Q: What chemical problem does this site pose for a binder?

A: The target, a putative XRE-family transcriptional regulator from Eubacteriales, presents helices and loops rich in lysine, arginine and glutamine. A binder has to accommodate their charges and polar groups. All structures and binding changes here are computed, not measured.

Q: These are the starting sequences.

Target: MSVGKSIAKLRKQKKWTQSKLAKETGLSRGYIASIEQGRRHPALKTLTIIAEKLGVEMRELIRGGDHLD

Helical minibinder: SLFEFADAAEDVFDRLQFFIEKNLPGISDRDVERIFERVTEELVREARRAGLGEAHVRAAREVGREILEELLEERRRARQ

Each variant mutates the working design, initially this minibinder. E42, in its second helix, has no steady target contact. Is E42R a predicted downgrade?

A: No, an upgrade, and it becomes the working design. R42 makes no steady contact either, so the interface does not explain the gain.

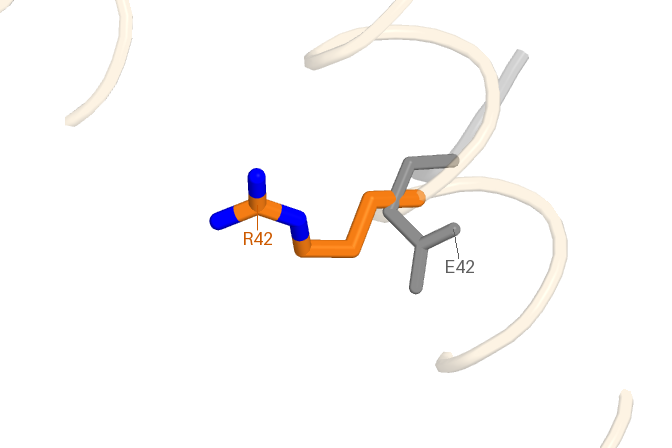
E42R, with no target residue near enough to draw; close-ups show old side chains in gray, new ones in orange and target residues in blue. Each close-up shows one of several predicted models, with close polar atoms joined by dashes; the discussion ignores those that don't recur across predictions.

Q: E46, on the same helix, also lacks steady contact. Is E46R predicted to bind more strongly or more weakly?

A: Neither; it is about equivalent, so E46 stays. R46 finds no partner, and adding positive charge to this helix apparently does not always help.

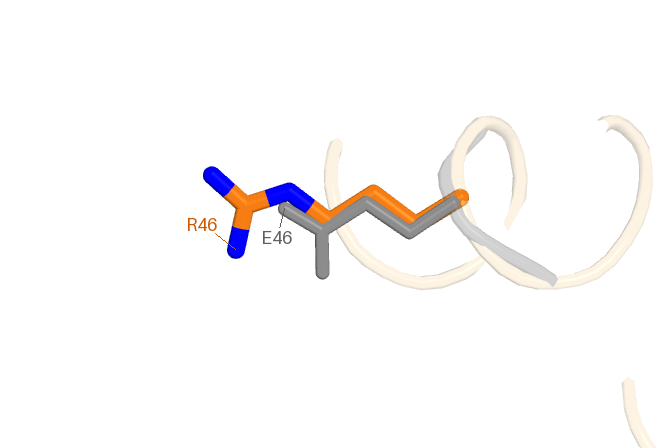
E46R, with no target residue close enough to show.

Q: In the first helix, A6 grazes the target's T17 and F18 rests against its R39. Does A6E/F18Y make the modelled binder less sticky?

A: No, stickier, and both mutations join E42R in the working design. The contacts stay the same. Glutamate may suit the positive surface, and tyrosine offers arginine a more polar ring, but neither can be credited separately.

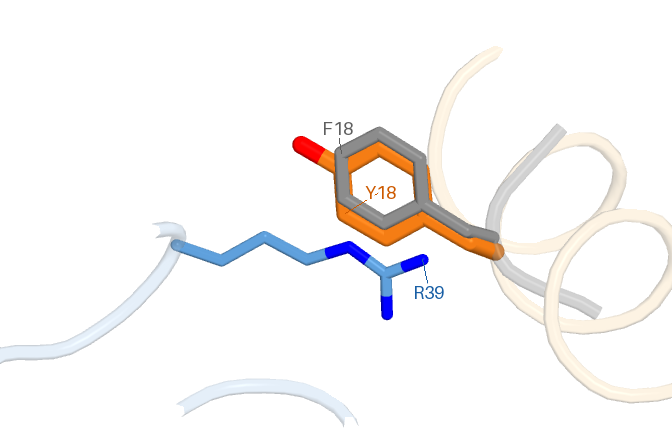
F18Y beside the target's R39.

Q: D7 forms salt bridges with the target's R11 and K12, and Q17 hydrogen-bonds to its R29. Is predicted binding worse or better with D7Y/Q17A?

A: Worse. The binder shifts, with Y7 meeting the target's K5, A8, E36 and Q37, while A17 has no steady partner. The binder's F3 leaves the target's K15, W16 and T17 for A8 and K9. The new contacts probably fail to repay the lost ones.

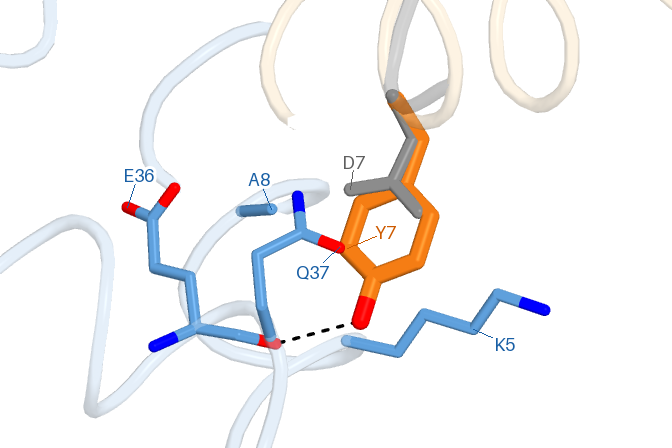
D7Y near the target's K5, A8, E36 and Q37, with the old binder laid onto the new pose.

Q: E10 lies against the target's T17 and Q18 and hydrogen-bonds to the backbone of Q18 and S19. E70, in the third helix, forms a salt bridge with the target's R29. Should E10Q/E70S count as a downgrade?

A: Yes, a large predicted one, with no reliable placement of the binder. Backbone NH groups at the start of a helix welcome negative charge, which may be E10's role, but E70's charge disappears too.

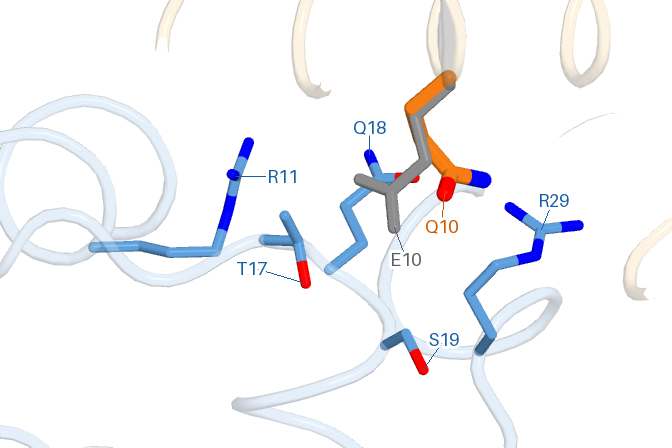
E10Q laid onto the earlier pose, near the target's T17, Q18 and S19.

Q: E10K/Q17F replaces that backbone-binding glutamate and the glutamine bonded to the target's R29. Stronger or weaker?

A: Far weaker in the prediction, and the binding position is uncertain. Lysine cannot accept the backbone's hydrogen bonds, and phenylalanine cannot replace glutamine's, so either could be responsible.

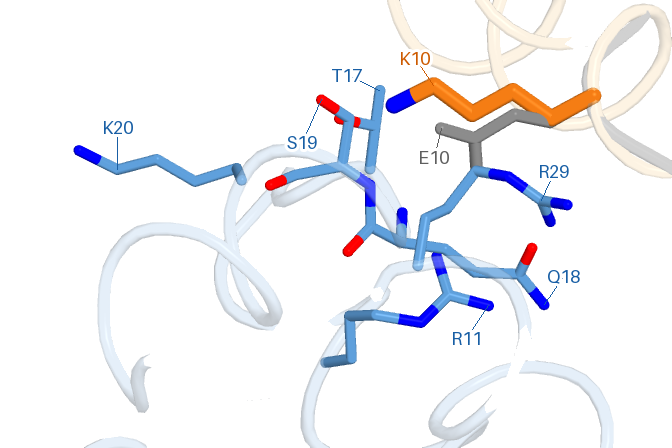
E10K laid onto the earlier pose, near the target's R11, Q18, S19 and K20.

Q: D14, in the first helix, forms salt bridges with the target's R29 and R39 and touches its A33. Is D14P less sticky?

A: Yes, it is expected to be much less sticky, with no dependable pose. Proline removes the charge and may also distort the helix.

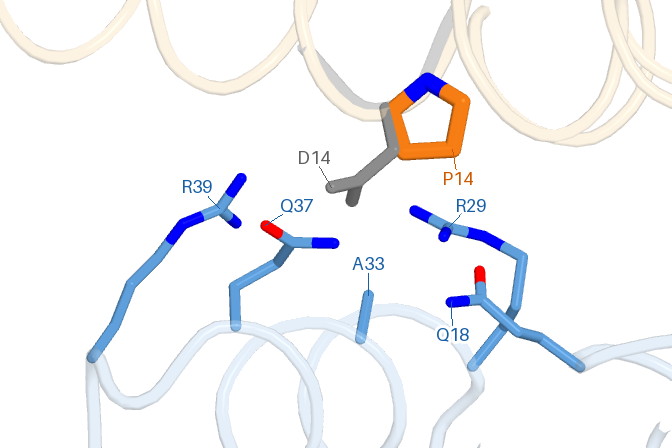
D14P laid onto the earlier pose, near the target's R29, A33 and R39.

Q: D14L puts a helix-friendly residue between those arginines. Worse or better?

A: Predicted binding is far worse, again without a trustworthy pose. Leucine cannot pair with arginine, which suggests that helix distortion alone does not explain the proline result.

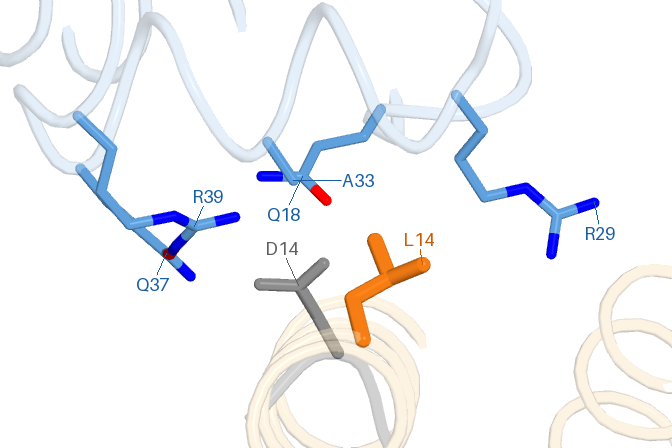
D14L with the target's R29, A33 and R39.

Q: D14Q replaces the same bridging aspartate with a polar amide. Is that a downgrade?

A: Yes, a large one in the model. Q14 still touches the target's A33 and hydrogen-bonds to its R39, but the salt bridges are gone. Negative charge seems to be what this position needs.

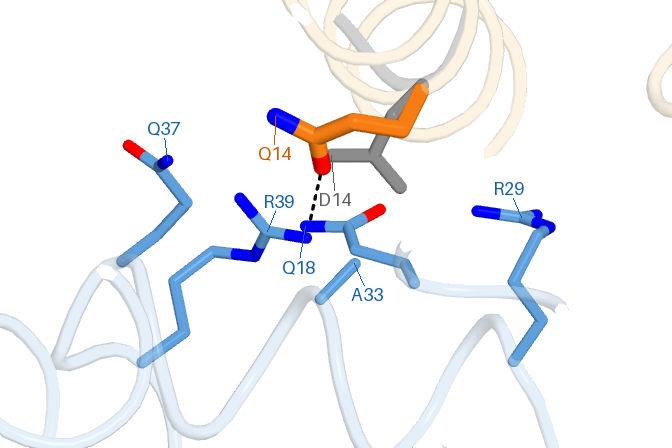
D14Q with the target's R29, A33 and R39.

Q: E10V/E70D changes the glutamates facing the target's Q18 backbone and R29. Does that make a stronger binder or a weaker one?

A: A much weaker one, computationally, with its placement unresolved. Valine's side chain cannot hydrogen-bond, and aspartate keeps the charge at 70 but shortens its reach. Either may contribute.

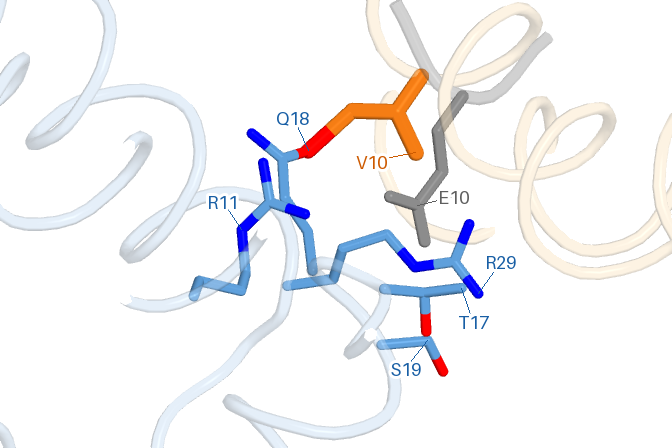
E10V with the target's T17, Q18 and S19.

Q: E6 only brushes the target's T17, while Q17 bonds to its R29. Does E6L/Q17D reduce predicted stickiness?

A: Yes, greatly. L6 has no steady contact, although D17 gains a salt bridge with the target's R29 and E10 adds a hydrogen bond to its S19. These contacts do not explain the drop. Losing E6's charge or crowding acids around R29 might.

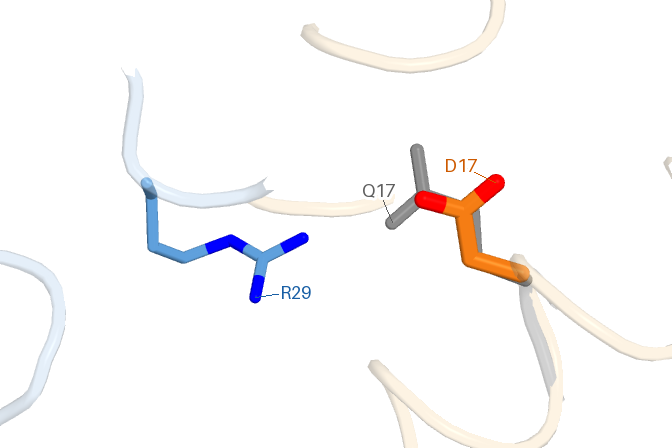
Q17D beside the target's R29.

Q: F3 nestles against the target's K12, K15, W16 and T17, and Y18 leans on its R39. Is binding worse or better with F3Q/Y18Q?

A: It is predicted to be far worse, with no convincing pose. Both ends of this binding stretch lose an aromatic ring, and glutamine probably covers the long target side chains less well.

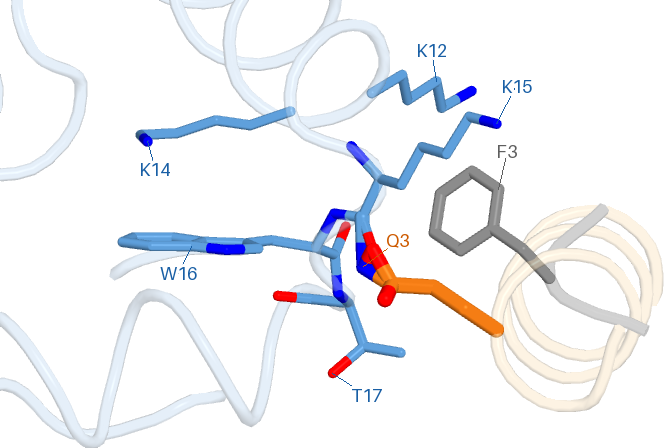
F3Q near the target's K12, K15, W16 and T17.

Q: In the third helix, E66 hydrogen-bonds to the target's S19 and I67 sits against its R29. Is E66A/I67W a downgrade?

A: Yes, a steep predicted one. A66 loses the bond. W67 still touches the target's R29, but D14's salt bridge to that arginine disappears, as does the binder's R15 bond to the target's Q37. The bulky ring may disturb R29, though its effect is not isolated.

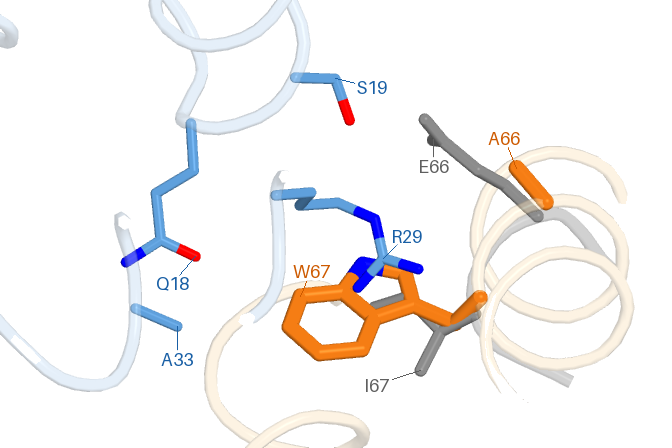
I67W and E66A with the target's Q18, S19, R29 and A33.

Q: D11 skims the target's Q37, and I67 contacts its R29. Which describes D11P/I67V, stronger or weaker?

A: Far weaker, the model predicts, and its position is in doubt. Proline may disrupt the helix carrying E10 and D14, so this says little about valine alone.

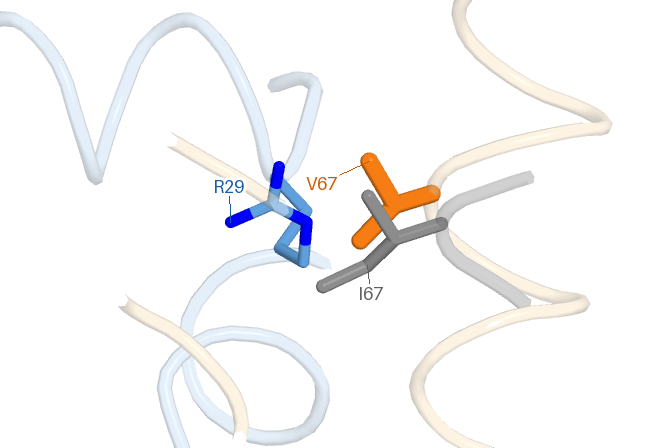
I67V beside the target's R29.

Q: F3W/D14Y enlarges the ring beside the target's W16 and replaces the aspartate bridging its R29 and R39. Less sticky?

A: Yes, much less by prediction, with no credible pose. Given the other D14 variants, losing that aspartate could suffice, leaving tryptophan's effect unknown.

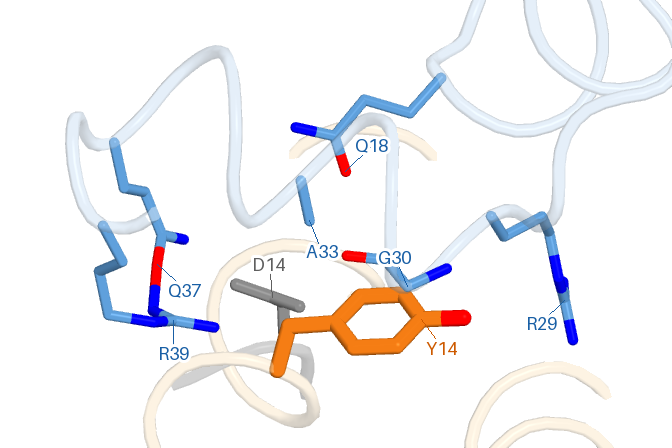
D14Y with the target's R29, G30, A33 and R39.

Q: E10S/E66S shortens the glutamates that bond to the target around Q18 and S19. Worse or better?

A: Far worse in computed binding. S10 only just reaches the target's Q18, and S66 has no steady contact. The binder's D11 gains a hydrogen bond to the target's Q37, but neutral serines are probably too short to replace the lost bonds.

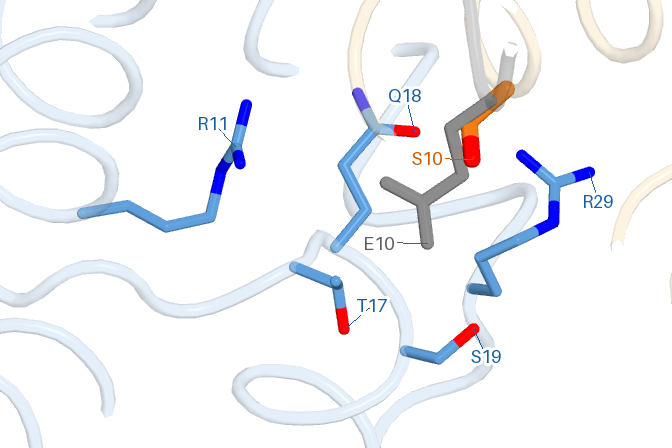
E10S with the target's T17, Q18 and S19.

Q: E10Q/D14L changes both the backbone-binding glutamate and the arginine-bridging aspartate. Is it a downgrade?

A: Yes, a large predicted one, without a reliable pose. D14L alone already behaves this way, so the share due to E10Q is unclear.

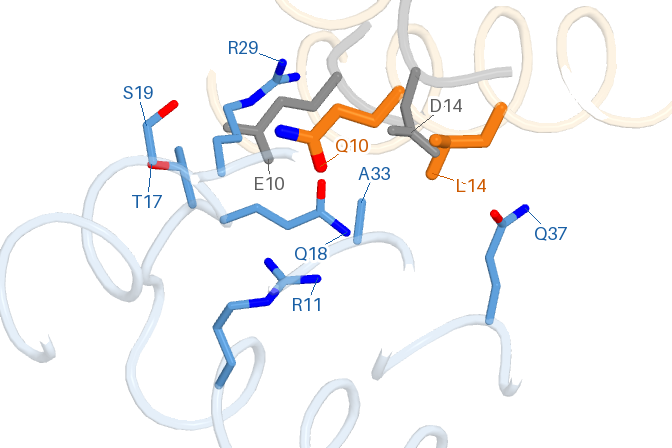
E10Q and D14L with the target's Q18, S19, R29 and A33.

Q: Which design comes out best?

A: A6E/F18Y/E42R, which is predicted to bind far better than the start, with a confidently modelled interface.

Its sequence: SLFEFEDAAEDVFDRLQYFIEKNLPGISDRDVERIFERVTERLVREARRAGLGEAHVRAAREVGREILEELLEERRRARQ

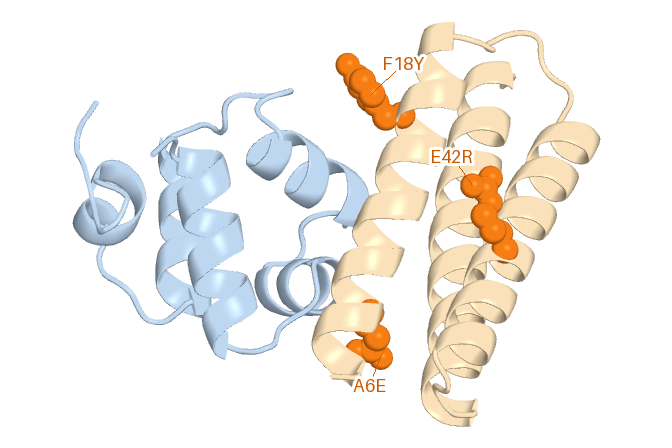
The final complex, with the target pale blue, the binder pale orange and side chains that differ from the start as orange spheres.

Q: What does this target want from a binder?

A: The predictions favor well-placed acids flanked by aromatic rings on the first helix. The clearest case is D14, between the target's R29 and R39. E10 suits the target's backbone at Q18 and S19, and D7 its R11 and K12, although these acids change only alongside other mutations. F3 covers the target's K12 to T17, and Y18 its R39. The binder's polar Q17, hydrophobic I67 and acidic E70 surround R29, while E66 bonds to the target's S19.

The predictions also favor keeping R42, and E6 together with Y18, for reasons the contacts leave open. They argue against neutralizing the central acids, putting proline in the binding helix, or accepting a new contact at the cost of established ones.